# Shaping a nanobody against an ABFB domain

A tryptophan, with its broad aromatic face, sits in a loop of our target, an alpha-L-arabinofuranosidase B (ABFB) domain-containing protein from Actinomycetes. Every structure and binding outcome here is a computed prediction, with no measurement behind it.

Target: MSPLRDSQFRIVPGLANSSGYVSFESVNYPGYYLRHYAYDGQLAANDGTATFAADATFKQVAGLADSSWVSFQSYNYPTRYLRHYDYLLRIDPISTATEKADATFRITS

Starting nanobody: EVQLVESGGGLVKPGGSLRLSCAASGFTFSDYFMAWFRQAPGKEREFVSAISRSGGTYYARSVKGRFTISRDNAKNSLYLQMNSLRAEDTAVYYCAARRGILLSYSPRGYYYWGQGTLVTVSS

A model of the two together, with the target as the first chain:
Amino acid sequence: MSPLRDSQFRIVPGLANSSGYVSFESVNYPGYYLRHYAYDGQLAANDGTATFAADATFKQVAGLADSSWVSFQSYNYPTRYLRHYDYLLRIDPISTATEKADATFRITS
Amino acid sequence: EVQLVESGGGLVKPGGSLRLSCAASGFTFSDYFMAWFRQAPGKEREFVSAISRSGGTYYARSVKGRFTISRDNAKNSLYLQMNSLRAEDTAVYYCAARRGILLSYSPRGYYYWGQGTLVTVSS
Repeated sequence: MSPLRDSQFRIVPGLANSSGYVSFESVNYPGYYLRHYAYDGQLAANDGTATFAADATFKQVAGLADSSWVSFQSYNYPTRYLRHYDYLLRIDPISTATEKADATFRITS
Repeated sequence: EVQLVESGGGLVKPGGSLRLSCAASGFTFSDYFMAWFRQAPGKEREFVSAISRSGGTYYARSVKGRFTISRDNAKNSLYLQMNSLRAEDTAVYYCAARRGILLSYSPRGYYYWGQGTLVTVSS
């Protein structure tokens, strides 16, 4: 079972760009972040590289299925958005109503 | 064994009210985000409402102001009070649960599902 599937995250300023961007730090594994790798989401330790920072950074935008919610556009792959895929996360281009729902989240406190 | 069991569906006239319940067992209810989804004939399952572990509530635009989600962690139960019902609310309503990250608009973001309760709104 993937740690990403059950992870709680806190939203922090984007590792690659703190202005208008966010990263997702694991609550249970401090210093670990949601990043994309070959378009799949994974939970990984920040290695301090620019590549890791870019892979772990997302722009918060209006939700693709509901504009009162949010979607997360990849910083370095801006045609792709964070979405559910099975019980996991990945970044993909989004076009269908199903994909829009998969890419739409609510930040809770 | 995890179980989610919906009840409270039925036939109601437009403008009427129904209260749905979902009884949960087999997991620590207070650790989970809970949600209601619905599926009308020929359509995909769509988000209706969600409630966080701490009680924060969220609604699809089509139901906001008419529906109220609540939870009772002592009774392992989730509720949906549906007021001002319309024909477009006719659907099978599903209780769903997930643990982990952000609250999800997608059915694919939830691990456990009930079998549903039918709500028919008809004059």

Numbering is sequential along each chain. That tryptophan is target Trp69, and the nanobody's third binding loop, CDR3, runs past it. Mutated residues are always the binder's, and the partners they touch are the target's. Each candidate is compared with the working design, initially the starting nanobody.

## Arginine 53 to leucine, serine 104 to histidine, arginine 108 to asparagine

Arg53 in CDR2 has no lasting partner, while in CDR3 Ser104 hydrogen-bonds to His84 and Arg108 forms a salt bridge with Asp102. What happens when all three change?

Result: The combination is predicted to be severely damaging. No reliable binding arrangement emerges, perhaps because those polar links are lost.

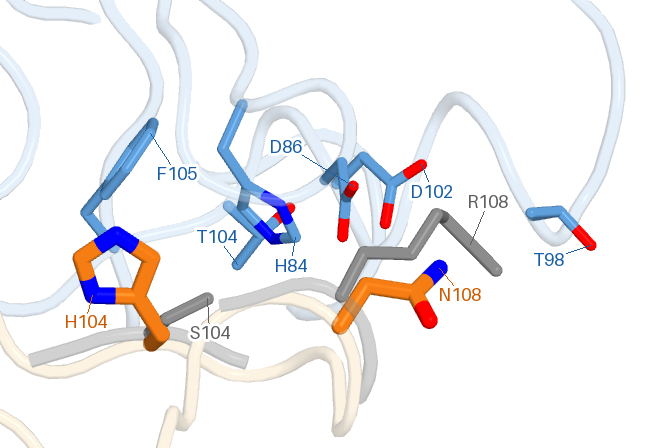
Serine 104 to histidine and arginine 108 to asparagine near target His84 and Asp102, with old side chains gray, new ones orange and target residues blue. These views use one predicted model apiece and draw its polar contacts as dashes; the text counts only contacts that most of the models share.

## Glycine 100 to asparagine, leucine 102 to tryptophan, arginine 108 to tyrosine

In CDR3, Gly100 grazes Gln8, Leu102 nestles among Phe24, Phe72, Phe105 and Ile107, and Arg108 pairs with Asp102. How do an amide and two aromatics fare?

Result: They are expected to hurt greatly, and the binder's placement becomes uncertain. Tryptophan may overfill the hydrophobic pocket, though its effect is not isolated.

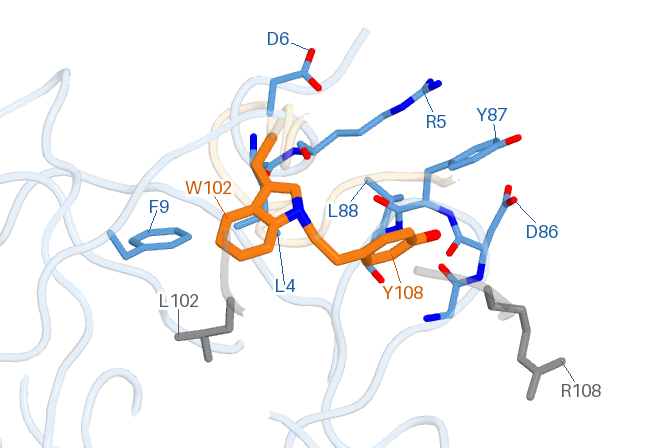
Leucine 102 to tryptophan and arginine 108 to tyrosine, overlaid on the earlier pose, with target Phe9 and Tyr87.

## Leucine 102 to arginine

What if only Leu102 changes, bringing a positive charge to those phenylalanines?

Result: Heavy damage is predicted, with no convincing complex. Burying a charge in such oily surroundings probably costs too much.

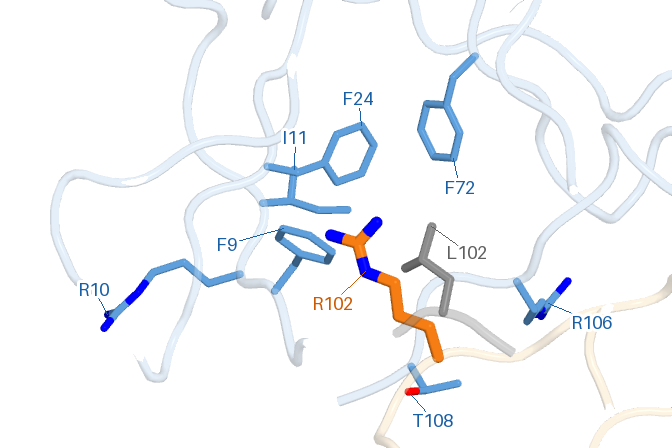
Leucine 102 to arginine, overlaid on the earlier pose, with target Phe24 and Phe72.

## Serine 106 to lysine

Ser106 in CDR3 hydrogen-bonds to Asp102. How does lysine suit that acidic partner?

Result: It is expected to hurt badly. No dependable contacts can be read, but lysine may be too long for the space despite its complementary charge.

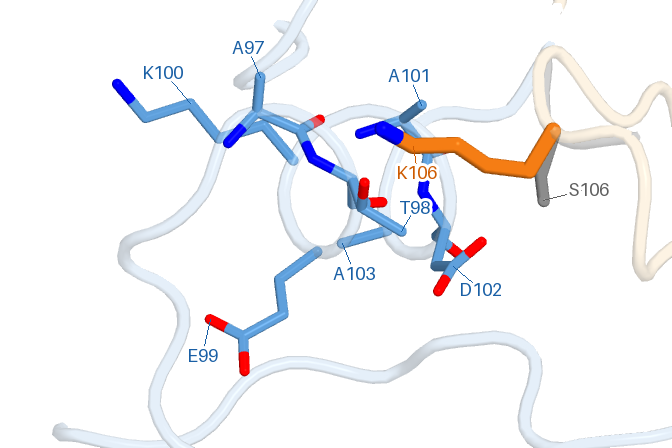
Serine 106 to lysine, overlaid on the earlier pose, with target Ala101 and Asp102.

## Tyrosine 105 to methionine, serine 106 to tryptophan, tyrosine 111 to alanine

Along CDR3, Tyr105 lies against Ala65, Asp66, Trp69, Ala101 and Thr104, Ser106 bonds to Asp102, and Tyr111 bonds to Arg5's backbone. What does redistributing their bulk do?

Result: This is predicted to be highly damaging and leaves the complex unresolved. Lost aromatic packing and crowding at position 106 could both contribute.

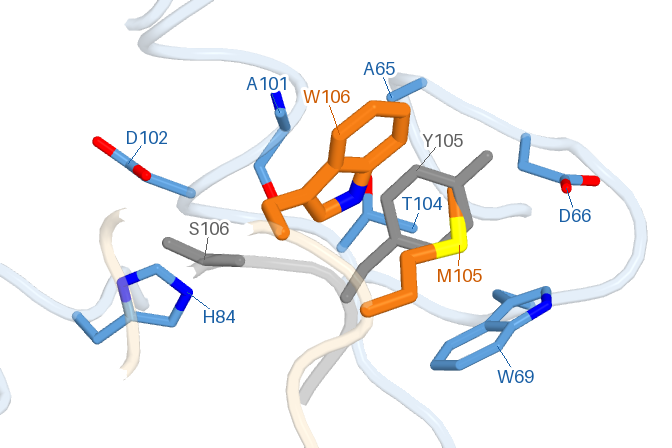
Tyrosine 105 to methionine and serine 106 to tryptophan, with target Trp69 and Asp102.

## Tyrosine 110 to glutamate

Tyr110 in CDR3 only brushes Tyr87. What difference does an acid make?

Result: Glutamate is expected to hurt severely, leaving no trustworthy placement. So faint an original contact does not explain this.

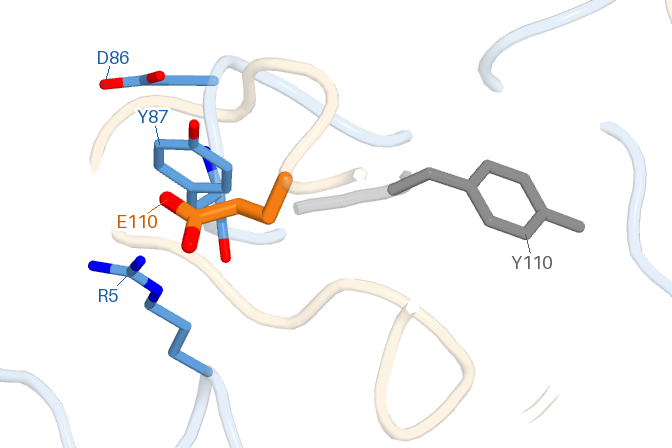
Tyrosine 110 to glutamate, overlaid on the earlier pose, with target Asp86 and Tyr87.

## Arginine 53 to serine, tyrosine 58 to alanine, leucine 103 to methionine

Arg53 lacks a stable partner, whereas Tyr58 in CDR2 and Leu103 in CDR3 both rest on Trp69, Arg106 and Thr108. How does this patch respond?

Result: The candidate is predicted to be strongly advantageous and becomes the working design, carrying all three mutations forward. Ser53 stays free, Ala58 touches Trp69 and Arg106, and Met103 keeps leucine's contacts, including a backbone hydrogen bond with Arg106. Binder Ile101 gains a backbone hydrogen bond to Thr108. Less bulk and more flexibility may let the loops settle, but no single mutation earns the credit.

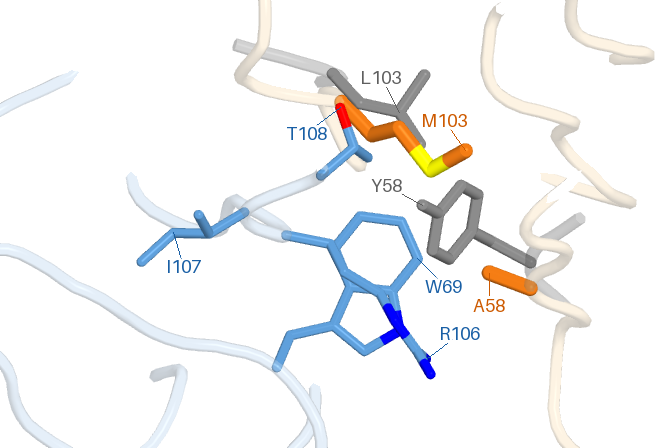
Tyrosine 58 to alanine and leucine 103 to methionine, with target Trp69 and Arg106.

## Serine 106 to isoleucine, arginine 108 to methionine, tyrosine 111 to valine

Ser106 and Arg108 engage Asp102, and Tyr111 holds Arg5. What if all become nonpolar?

Result: Expect this to hurt greatly. No credible complex appears, plausibly because these side chains cannot replace the hydrogen bonds and salt bridge.

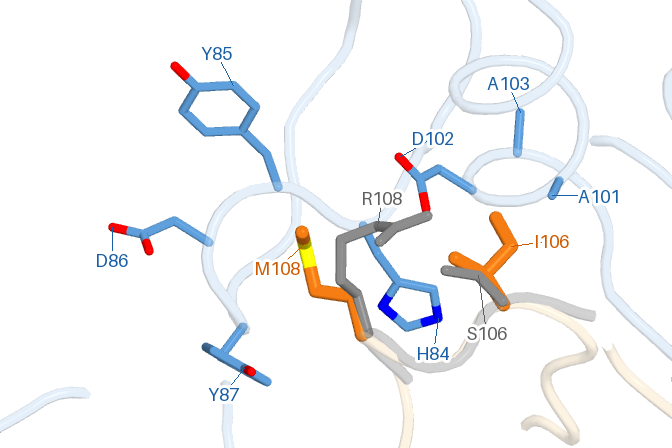
Serine 106 to isoleucine and arginine 108 to methionine, overlaid on the earlier pose, with target His84 and Asp102.

## Threonine 57 to tyrosine, isoleucine 101 to leucine, tyrosine 110 to alanine

Thr57 in CDR2 skims Arg106, Ile101 in CDR3 leans on Arg10 and Ile11, and Tyr110 grazes Tyr87. Where do these swaps lead?

Result: They are predicted to be damaging. Tyr57 still skims Arg106, Leu101 adds Phe9 and Ile107, and Ala110 loses touch. Removing Tyr110 may matter, given the glutamate candidate, but the contacts leave the cause open.

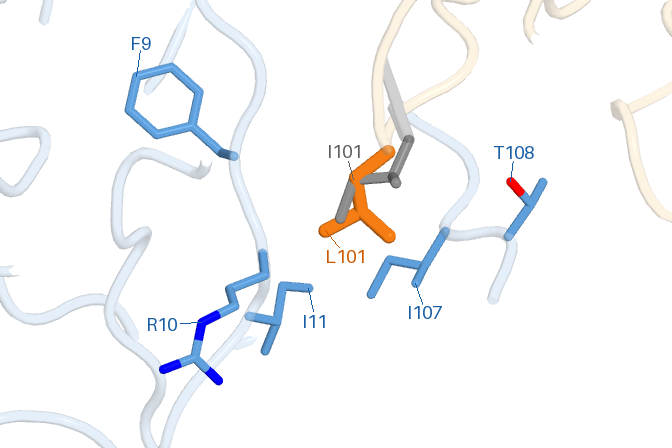
Isoleucine 101 to leucine, with target Phe9, Arg10 and Ile11.

## Leucine 102 to aspartate

Leu102 still occupies the phenylalanine pocket. How does a short acid do there?

Result: Aspartate is expected to hurt badly. It abandons the phenylalanines, touching Arg106 and Ile107 and hydrogen-bonding to Thr108, while binder Ile101 loses Arg10 and Ile11. The pocket apparently rejects either charge.

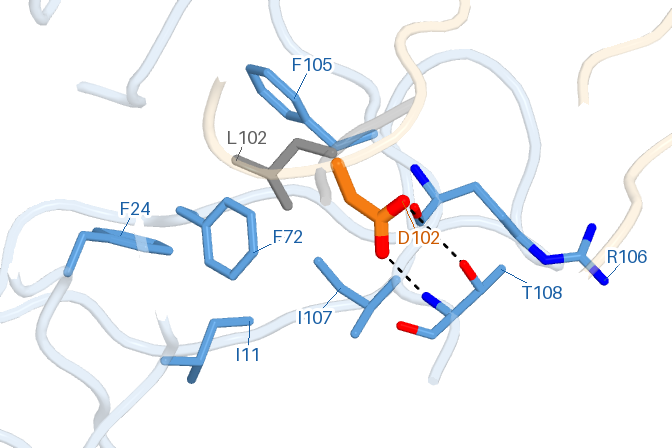
Leucine 102 to aspartate, with target Phe72, Phe105 and Thr108.

## Serine 54 to glycine, methionine 103 to valine, tyrosine 111 to aspartate

Ser54 in CDR2 brushes Ser109, Met103 covers Trp69, Arg106 and Thr108, and Tyr111 holds Arg5. What comes of shrinking them?

Result: The set is predicted to be damaging. Gly54 and Val103 keep those partners, but Asp111 leaves Arg5 and approaches target Asp6, suggesting charge repulsion.

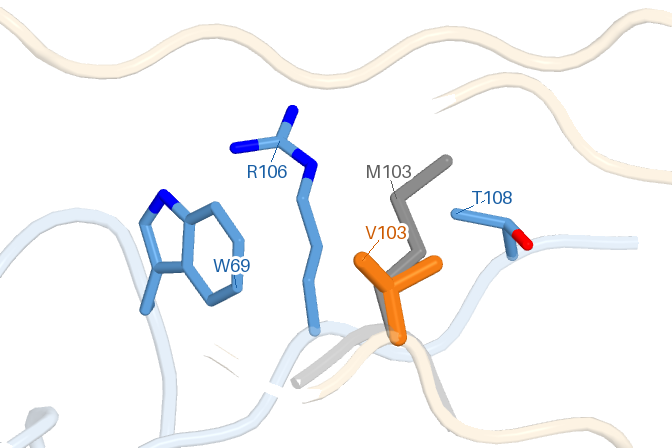
Methionine 103 to valine, with target Trp69, Arg106 and Thr108.

## Methionine 103 to glutamine, arginine 108 to methionine, tyrosine 111 to lysine

These residues meet the Trp69 patch, Asp102 and Arg5, respectively. What does relocating the positive charge bring?

Result: Severe damage is predicted. Gln103 preserves its contacts, Met108 shifts to His84 and Tyr87, and Lys111 forms a salt bridge with Asp6. That bridge seemingly cannot repay the lost links to Asp102 and Arg5.

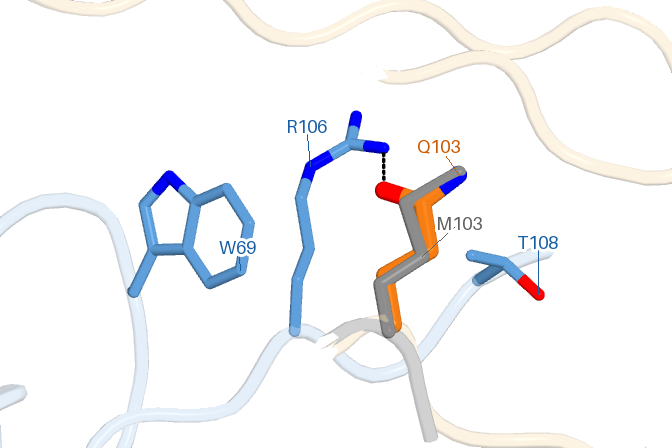
Methionine 103 to glutamine, with target Trp69, Arg106 and Thr108.

## Serine 52 to phenylalanine, serine 54 to isoleucine, serine 106 to methionine

Ser52 in CDR2 touches Thr108, Ser54 skims Ser109, and Ser106 bonds to Asp102. How do larger, greasier residues compare?

Result: They are expected to hurt. Phe52 spans Arg106 through Thr108, Ile54 reaches Thr108, and Met106 touches Ala101 and Asp102 without the hydrogen bond. Binder Ile101 also loses its backbone bonds to Thr108, so polar losses may outweigh the added packing.

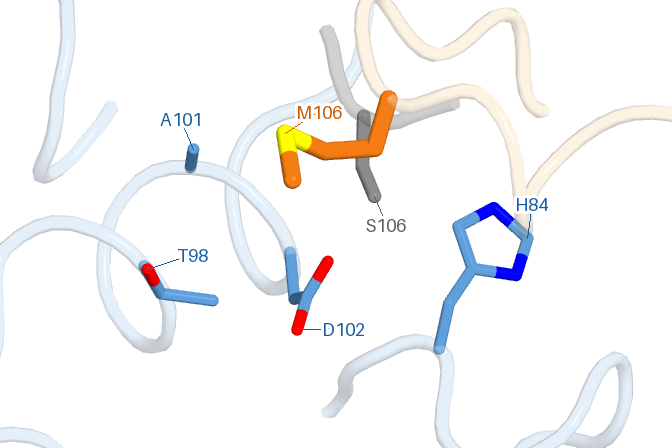
Serine 106 to methionine, with target Ala101 and Asp102.

## Isoleucine 101 to phenylalanine, methionine 103 to valine, tyrosine 111 to aspartate

Ile101 contacts Arg10, Ile11 and Thr108, Met103 covers the Trp69 patch, and Tyr111 holds Arg5. What does this combination do?

Result: It is predicted to be tolerated, with little net change, and is not carried forward. Phe101 touches Asp6, Phe9, Ile11 and Phe24 but loses the Thr108 bonds. Val103 retains Trp69 and its Arg106 backbone bond. Salt bridges from Asp111 to Arg5 and from binder Arg98 to Asp6 may help offset the losses.

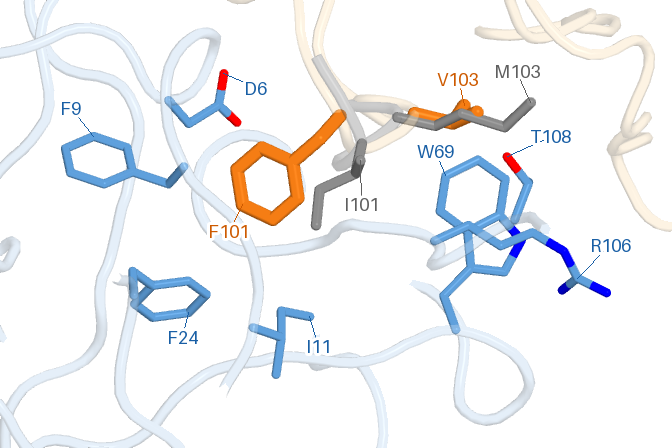
Isoleucine 101 to phenylalanine and methionine 103 to valine, with target Phe9, Phe24 and Trp69.

## Alanine 58 to tyrosine, methionine 103 to valine, tyrosine 111 to aspartate

Ala58 and Met103 share Trp69 and Arg106, while Tyr111 meets Arg5. What if tyrosine returns to position 58 alongside valine and aspartate?

Result: The trio is expected to hurt. Tyr58 trades Trp69 for Thr108, Val103 loses Thr108, and Asp111 hardly reaches Arg5. Any of these shifts could contribute.

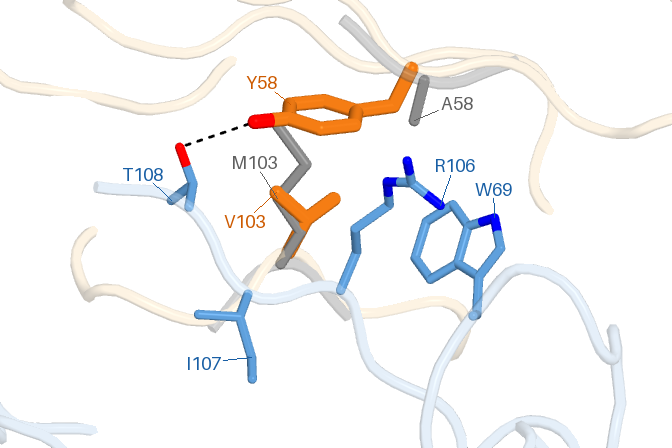
Alanine 58 to tyrosine and methionine 103 to valine, with target Trp69 and Arg106.

## Serine 104 to arginine, tyrosine 110 to arginine, tyrosine 111 to phenylalanine

Ser104 bonds to His84, Tyr110 brushes Tyr87, and Tyr111 bonds to Arg5. How does a more positive loop fare?

Result: It is predicted to be very damaging, with no well-defined complex. Crowding at position 104 or the loss of Tyr110 might be responsible.

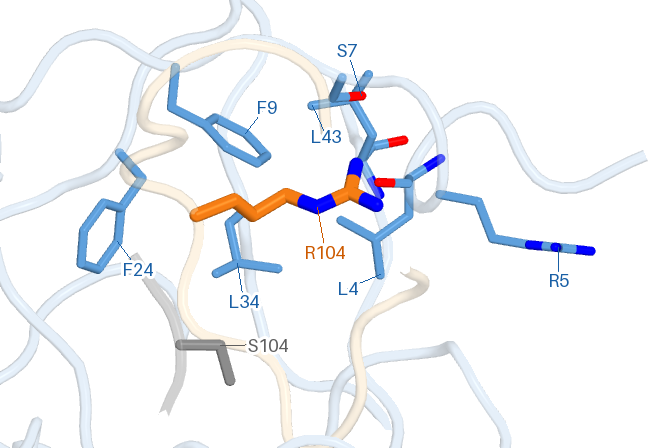
Serine 104 to arginine, overlaid on the earlier pose, with target Arg5, Phe9 and Phe24.

## Phenylalanine 33 to isoleucine

Phe33 in CDR1 has no persistent target contact. What follows from replacing its ring?

Result: Isoleucine is expected to help greatly and joins the working design. It also lacks a stable partner, so its contacts cannot explain the gain. An effect on the binder's loop shape is one possibility.

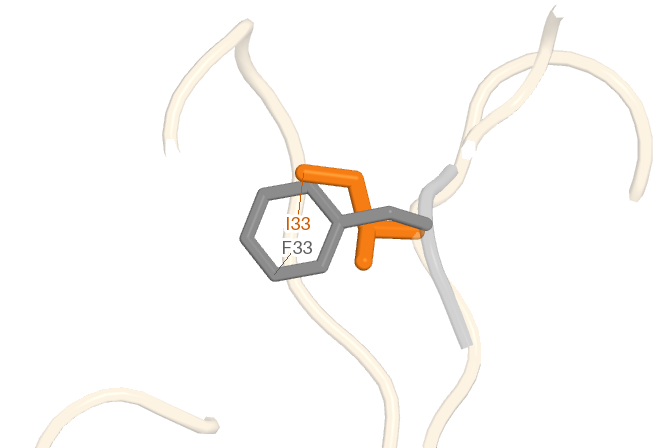
Phenylalanine 33 to isoleucine, with no target residue close enough to draw.

## What the target asks of a binder

The best design overall combines phenylalanine 33 to isoleucine, arginine 53 to serine, tyrosine 58 to alanine and leucine 103 to methionine. Together they are predicted to be highly advantageous over the start, with a confidently modelled interface.

Final nanobody: EVQLVESGGGLVKPGGSLRLSCAASGFTFSDYIMAWFRQAPGKEREFVSAISSSGGTAYARSVKGRFTISRDNAKNSLYLQMNSLRAEDTAVYYCAARRGILMSYSPRGYYYWGQGTLVTVSS

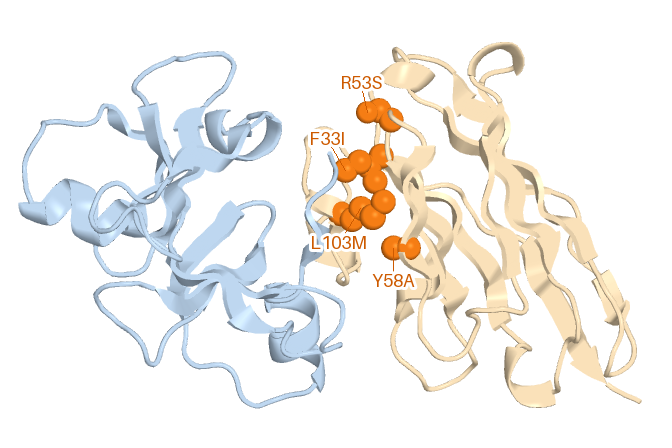
The final complex, target pale blue and binder pale orange, with side chains differing from the start as orange spheres.

The predictions favor a CDR3 whose backbone at positions 101, 103 and 105 hydrogen-bonds to target Thr108, Arg106 and Thr104. They favor Leu102 in the hydrophobic pocket, and binder Phe47, Ala58, Met103 and Tyr105 around target Trp69. Small polar serines at 104 and 106 suit target His84 and Asp102, binder Arg108 supplies the salt bridge, and Tyr111 holds target Arg5. Binder Ile33 and Tyr110 are preferred despite making little or no contact.

They disfavor charge at binder position 102, long or bulky side chains at 106, an acid at 110, and combinations that give up the polar links to target Asp102.